# Mutating a nanobody against a Bacteroidota nucleotidyltransferase domain-containing protein

Target sequence: MDLISQNISQIRALCDQYHVRYLFAFGSAVRNDLKAGSDVDFLVDFESSDPIIYSDNYFALKFNLQQLFDRPIDLLEMKALSNQFIKQRIDQTKVLVYGRGN

Starting nanobody (numbered sequentially, not by an antibody scheme): QVQLQESGGGLVQAGGSLRLSCAASGSSYRIYASGWYRQAPGKEREFVATITRLGHTYYADSVKGRFTISRDNAKNTVYLQMNSLKPEDTAVYYCAVDARPRGSRYYFGTYWGQGTQVTVSS

A model of the two together, with the target as the first chain:
Amino acid sequence: MDLISQNISQIRALCDQYHVRYLFAFGSAVRNDLKAGSDVDFLVDFESSDPIIYSDNYFALKFNLQQLFDRPIDLLEMKALSNQFIKQRIDQTKVLVYGRGN
Amino acid sequence: QVQLQESGGGLVQAGGSLRLSCAASGSSYRIYASGWYRQAPGKEREFVATITRLGHTYYADSVKGRFTISRDNAKNTVYLQMNSLKPEDTAVYYCAVDARPRGSRYYFGTYWGQGTQVTVSS
Repeated sequence: MDLISQNISQIRALCDQYHVRYLFAFGSAVRNDLKAGSDVDFLVDFESSDPIIYSDNYFALKFNLQQLFDRPIDLLEMKALSNQFIKQRIDQTKVLVYGRGN
Repeated sequence: QVQLQESGGGLVQAGGSLRLSCAASGSSYRIYASGWYRQAPGKEREFVATITRLGHTYYADSVKGRFTISRDNAKNTVYLQMNSLKPEDTAVYYCAVDARPRGSRYYFGTYWGQGTQVTVSS
């Protein structure tokens, strides 16, 4: 969480800019066992949009986060997450980073 | 299936330039981003540059200001103009595209070329 907390204002600004509905962090970055060069893992849900705009927002978020953390980003779409074993693993460590109230 | 054909690699002196090309072909896919990665001996593959379907570009810090990615939509071809080359740029350069099969709602698959060698001598 230290890496995410240190950058939280910039992360939230990116999420606002690219129409993110929810962003979660999970994995080693949340557990503070992140090694040098390790991926930072995020789970994302975007506001509904035109498919081309949606995809550009996905890549914009991914590459801006990659630049912010100076390391690879694994950005998983919530809507693509159908495997229950992967979902359970993510739910063990998932922490909300950005989200609008419903 | 997306099929990728790379070209333009070679040997060049430091300070020189090369232009890489990657032509994409195949049916039943929509491409949403195209880019380049590289791998030097004994190192992990690293990101170089990408261009999205709307034309936004992203670069690794190590190549900003020296490399330019561009696209020709009519030819389904992405280019990497590499200027002011350094020995540290020596690597196999891989074209990569992020695409969805037609009918897929949520999955981006990454498809890779075979790689082209770039060697920068001092």

Nothing was assayed; all structures and effects on binding were predicted by a model.

## The aromatic contacts

Mutant 1 carried Y58D in CDR2, where the tyrosine had rested on target A60 and F63. Given this mutation, the nanobody was predicted to bind far worse than the starting design, which remained the incumbent. No reliable complex emerged. A short, charged aspartate was probably a poor cover for these nonpolar side chains.

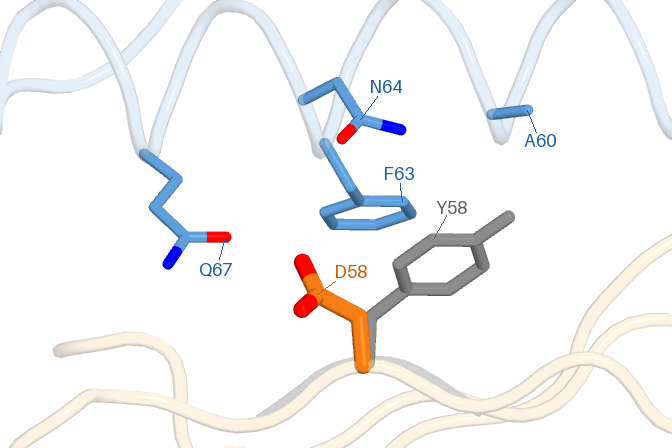
Y58D overlaid on the incumbent's pose, with the old side chain gray, the new one orange, and target A60, F63, N64 and Q67 blue. These views use one predicted model apiece and draw its polar contacts as dashes; only those that persist from model to model count as bonds in the text.

Mutant 2, F108R, replaced a CDR3 ring that lay against target S55, Y58, F59 and E77. The predicted change in binding was a large decrease. The mutant could not be placed with confidence. Although arginine could in principle have paired with target E77, that apparently did not make up for losing a ring beside two target aromatics.

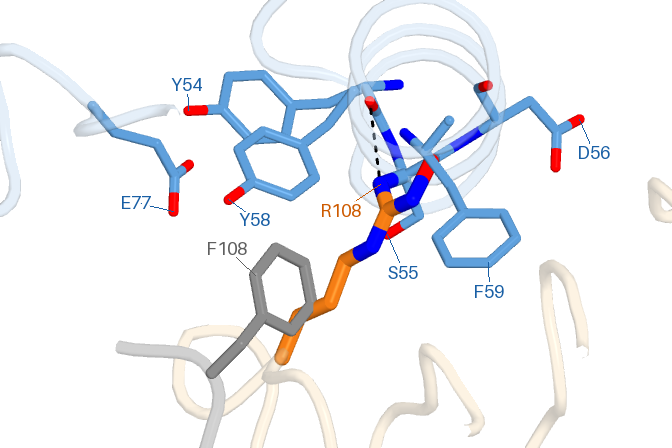
F108R among target S55, Y58, F59 and E77.

Mutant 3 combined L54V, Y58R and Y106T. Binder L54 had touched target I52 and D56, also hydrogen-bonding to D56 through its backbone; binder Y58 had covered target A60 and F63, and binder Y106 had met target K79 and A80. Modelled binding after these mutations was sharply reduced. The pose was uncertain, and while the loss of two rings was a plausible cause, no mutation could be singled out.

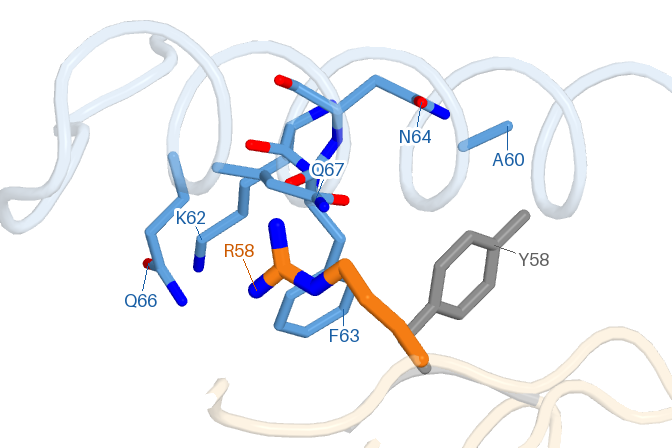
Y58R superimposed on the incumbent's pose, near target A60, F63 and Q67.

Mutant 4, Y32D, altered a CDR1 tyrosine that leaned on target S55. Swapping in aspartate left a much weaker predicted binder, with no dependable contacts to inspect. The ring may have supplied packing that a small carboxylate could not.

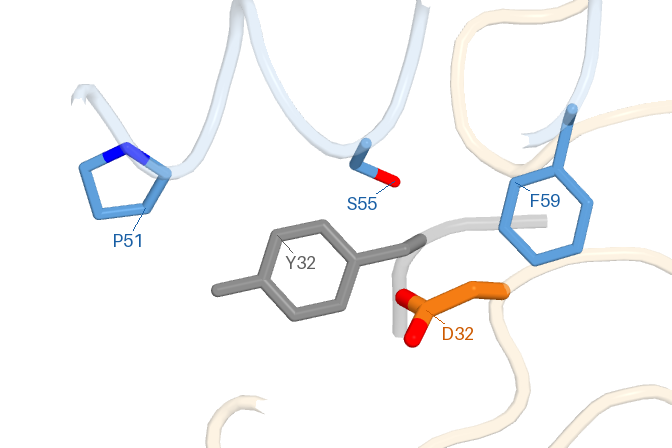
Y32D beside target P51, S55 and F59.

## CDR2 and the helix facing it

Mutant 5 was T52Y. The threonine had sat against target D56 and hydrogen-bonded to it. Introducing tyrosine brought a steep decline in computed binding. The model found no convincing pose, perhaps because the large ring neither fitted the space nor put its hydroxyl where threonine's had been.

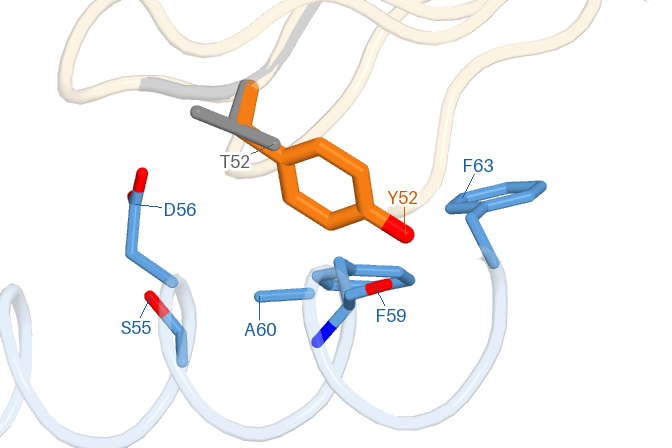
T52Y laid over the incumbent's pose, with target D56, F59 and F63.

Mutant 6, Y58F, removed only the hydroxyl from the binder ring on target A60 and F63. Carrying it, the nanobody was predicted to bind about as well as the incumbent, so the tyrosine stayed. Phenylalanine kept both contacts, and binder L54 picked up target I53. Set beside Y58D, this suggested that the ring mattered and the hydroxyl added little.

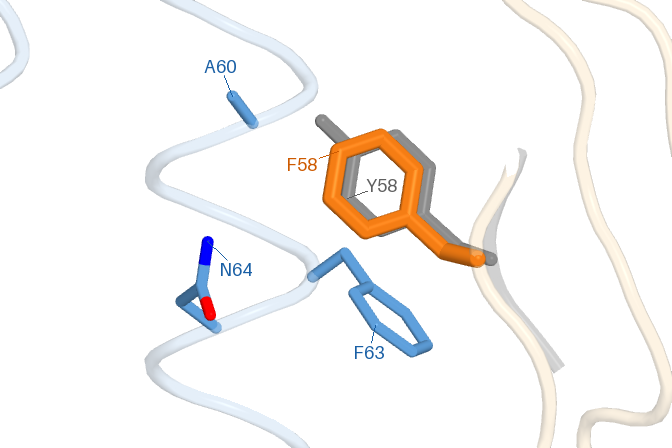
Y58F against target A60, F63 and N64.

Mutant 7, T52N, put another polar residue in place of the threonine bonded to target D56. With this mutation, the nanobody was expected to bind far worse. Its position on the target was unresolved. Asparagine and tyrosine can both donate hydrogen bonds, so the site seemed to depend on threonine's compact, branched shape as well.

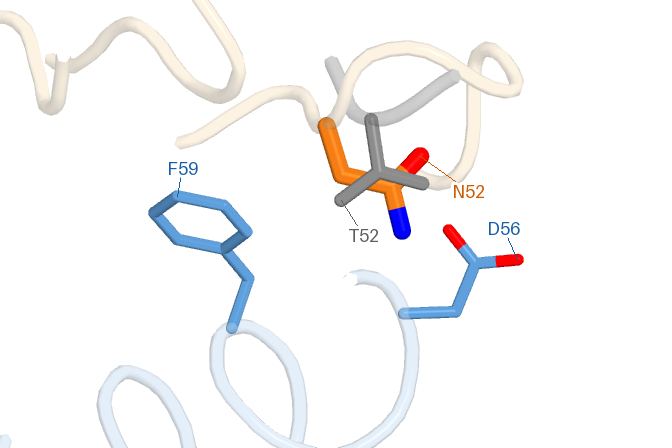
T52N next to target D56 and F59.

## CDR3 and the patch around target F59

Mutant 8, F108S, shrank the side chain lodged among target S55, Y58, F59 and E77. The computed effect on binding was a large decrease. No trustworthy pose was obtained. Small, neutral serine had now fared like long, charged arginine, pointing to lost phenylalanine packing as the shared cause.

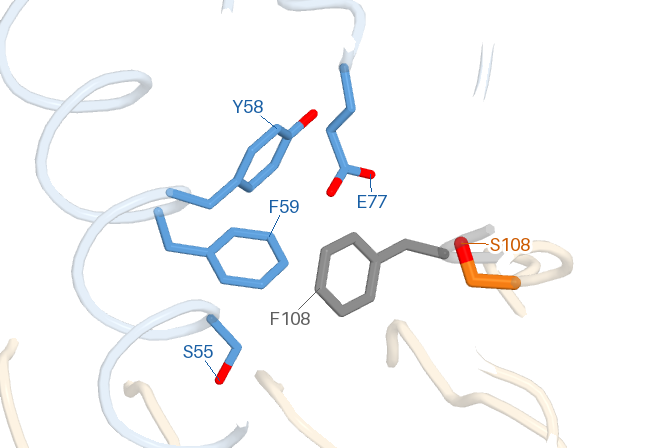
F108S overlaid on the incumbent's pose, with target S55, Y58, F59 and E77.

Mutant 9 joined T50I, T52Q and F108M. Binder T50 had touched target F63, T52 had bonded to target D56, and F108 had occupied the patch around target Y58 and F59. Predicted binding afterwards was greatly reduced, and the complex was poorly defined. Two apparently sensitive positions had changed together, so whether methionine alone could replace F108 stayed unknown.

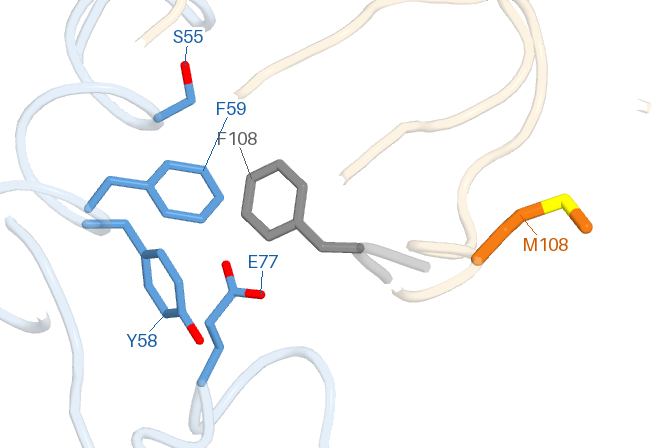
F108M superimposed on the incumbent's pose, near target Y58, F59 and E77.

Mutant 10 carried A33S, L54F and F108I. Binder A33 and F108 had shared target F59, while binder L54 had lain on target I52 and D56. Swapping in all three left a far weaker binder in the model, without a settled pose. Isoleucine may have been a poor stand-in for a flat ring, but added polarity at 33 or bulk at 54 could equally have contributed.

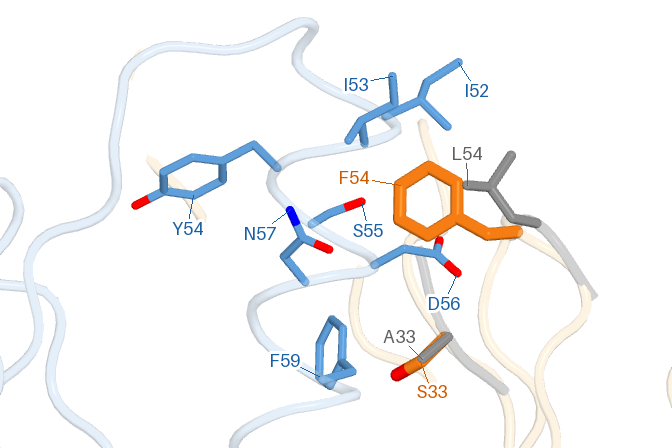
L54F and A33S laid over the incumbent's pose, with target I52, D56 and F59.

## In and around the loop contacts

Mutant 11, T57I, changed a CDR2 residue that had no persistent contact with the target. Introducing it gave an improvement in predicted binding, and this mutant became the incumbent.

The isoleucine made no lasting contact either, but the interface shifted elsewhere. Binder Y37 gained a hydrogen bond to target Q66, binder E44 met target G37, and the backbone of binder Y59 bonded to target Q67. Binder A33 lost its packing on target F59, and binder R100 its salt bridge to target E77. The benefit was presumably indirect, perhaps a reseating that engaged the framework, though the contacts did not show how isoleucine caused it.

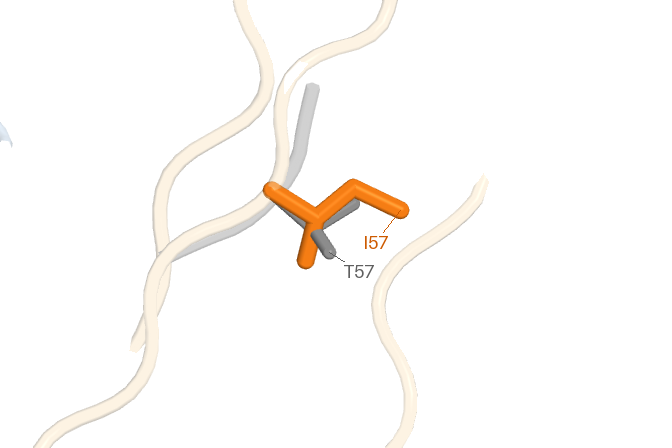
T57I with the earlier binder laid onto the mutant's pose and no target residue close enough to draw.

Mutant 12 added Y32R, T50I and Y107L to the T57I background. There, binder Y32 had rested on target S55 and F59, T50 had met target F63, and Y107 had only grazed target E77. Given these mutations, the nanobody was predicted to bind far worse. No credible pose remained. Losing the ring at 32 was one possible reason, consistent with Y32D, but it was not isolated here.

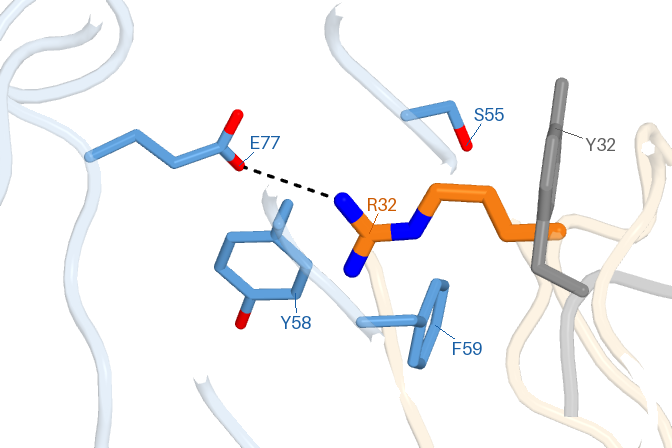
Y32R near target S55, Y58, F59 and E77.

Mutant 13, R53P, removed a CDR2 arginine that formed a salt bridge with target D56 in the incumbent. The modelled change in binding was a large decrease, and the binding mode became unclear. Proline removes the charge, restricts the backbone and lacks an amide hydrogen, so a distorted loop was at least as plausible a cause as the missing bridge.

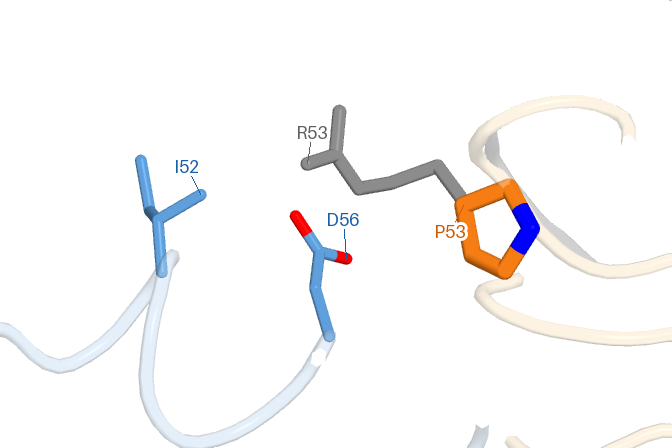
R53P overlaid on the incumbent's pose, beside target I52 and D56.

Mutant 14 combined S34T, T50G and Y107Q. Binder S34 had made no regular contact, T50 had pressed on target F63, and Y107 had brushed target E77. Predicted binding after these mutations was greatly improved, and all three passed into the new incumbent.

Binder Q107 lay against target L76 and hydrogen-bonded to the backbone of target E77, while binder T34 and G50 just reached target F63. Binder A33 regained target F59, and framework E44 and R45 met target A36 and P72, respectively. The salt bridge from binder R53 to target D56 disappeared, suggesting it was dispensable. Glycine may have made room for target F63 while glutamine secured CDR3, but the contributions could not be separated.

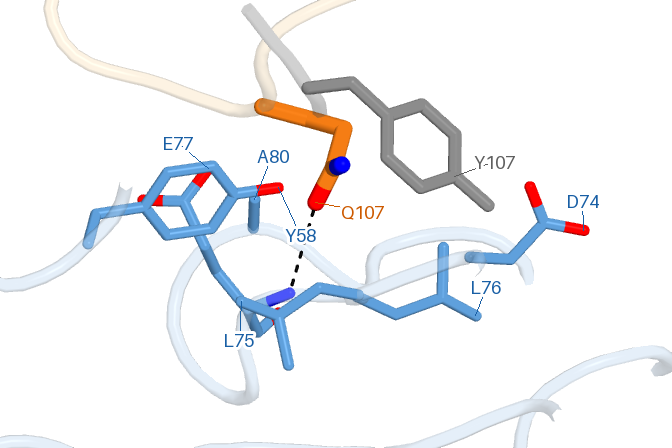
Y107Q alongside target L75, L76, E77 and A80.

## Contacts with target K62, F63 and E77

Mutant 15 repeated Y58D on the new incumbent, where the tyrosine still lay on target F63. Swapping in aspartate again left a much weaker predicted binder that could not be reliably positioned. The gains elsewhere had apparently not relieved the need for a ring here.

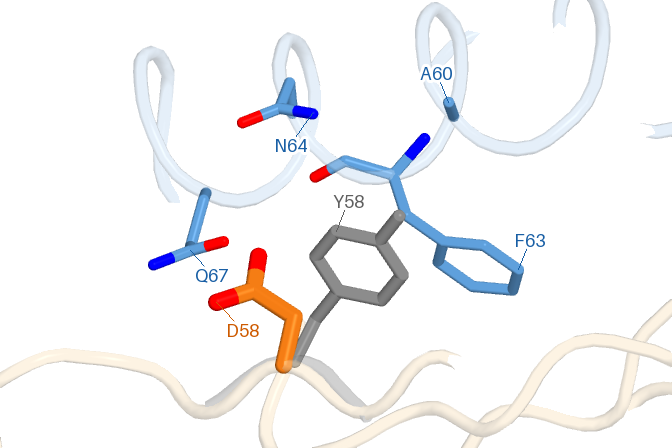
Y58D superimposed on the incumbent's pose, with target A60, F63, N64 and Q67.

Mutant 16 carried Y32A, F108Y and T110N. Binder Y32 had covered target S55 and F59. Binder F108 had touched target Y58, F59 and E77, with a backbone hydrogen bond to E77, and binder T110 had bonded to target K62. Introducing the set produced a steep decline in computed binding.

A pose survived, but it was thinner at each site. Binder A32 kept only target F59, Y108 kept the two target aromatics but lost E77, and N110 scarcely reached target K62. These losses may have added up, though their individual weights were unknown.

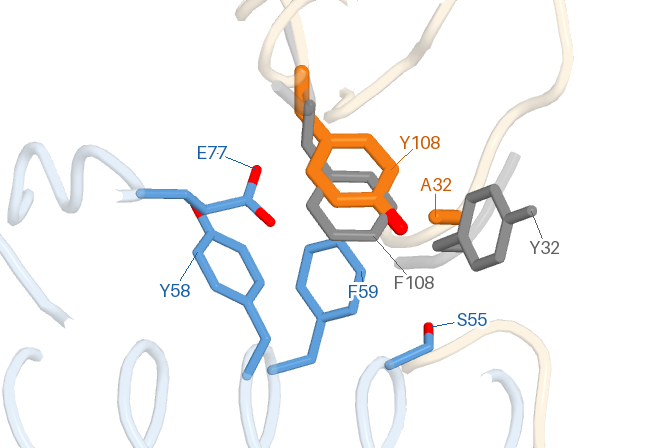
F108Y and Y32A around target S55, Y58, F59 and E77.

Mutant 17 grouped L54K, D98Q and T110Q. Binder L54 had leaned on target D56, D98 had touched target F59 and formed a salt bridge with target K62, and T110 had hydrogen-bonded to the same lysine. Carrying these mutations, the nanobody was predicted to be far weaker than the incumbent. No firm pose was found. Disturbing both partners of target K62 was a reasonable explanation, although L54K could also have been responsible.

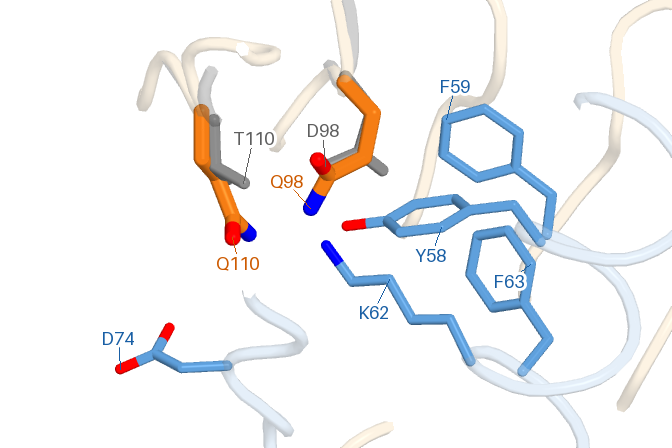
D98Q and T110Q laid over the incumbent's pose, near target F59, K62 and F63.

Mutant 18, Q107G, removed the side chain that had rested on target L76 and bonded to the backbone of target E77. Given glycine, the nanobody was predicted to bind better, and the mutation was kept. The L76 contact vanished, and binder G107 hydrogen-bonded to target E77 through its own backbone. Glycine's flexibility may have let the loop approach this target strand more comfortably than a larger residue allowed.

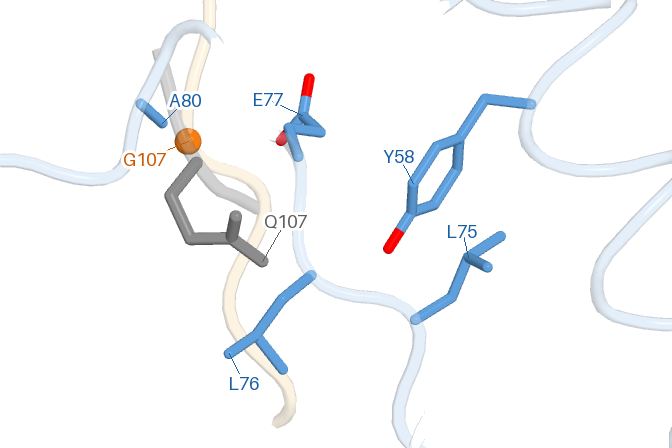
Q107G beside target L75, L76, E77 and A80.

## The whole interface

The best design was mutant 18, which differed from the start by S34T, T50G, T57I and Y107G. It was predicted to bind far better than the starting nanobody, and its interface was modelled with confidence.

Final sequence: QVQLQESGGGLVQAGGSLRLSCAASGSSYRIYATGWYRQAPGKEREFVAGITRLGHIYYADSVKGRFTISRDNAKNTVYLQMNSLKPEDTAVYYCAVDARPRGSRYGFGTYWGQGTQVTVSS

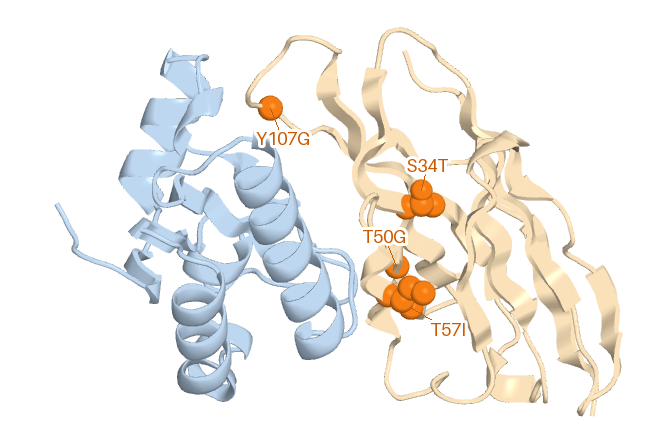
The final complex, with the target pale blue, the binder pale orange and side chains that differ from the start as orange spheres.

The predictions favored a binder that covered the target's helical face, especially Y58, F59 and F63, with aromatic side chains. Single mutations supported phenylalanine at binder position 108, tyrosine at 32, and either ring at 58. They also favored compact threonine at 52, which ended up against target F63. Binder A33 and F47 added to this packing, and Y106 reached target Y54, K79 and A80, though none of these was tested alone.

Around that core, the favored design gave polar target residues matching partners: binder D98 and T110 for target K62, Y37 for target Q66, and H56 for target D56. Binder backbone groups served target Q67 from position 59 and target E77 from 107 and 108. Glycine was preferred over glutamine at 107, and isoleucine over threonine at 57 despite making no steady contact. Binder T34 and G50 were supported only as part of a combination.

The predictions argued against aspartate at binder 32 or 58, arginine or serine at 108, larger residues at 52, and proline at 53, and less directly against disturbing the partners of target K62. They favored keeping the central rings intact and adjusting the residues around them.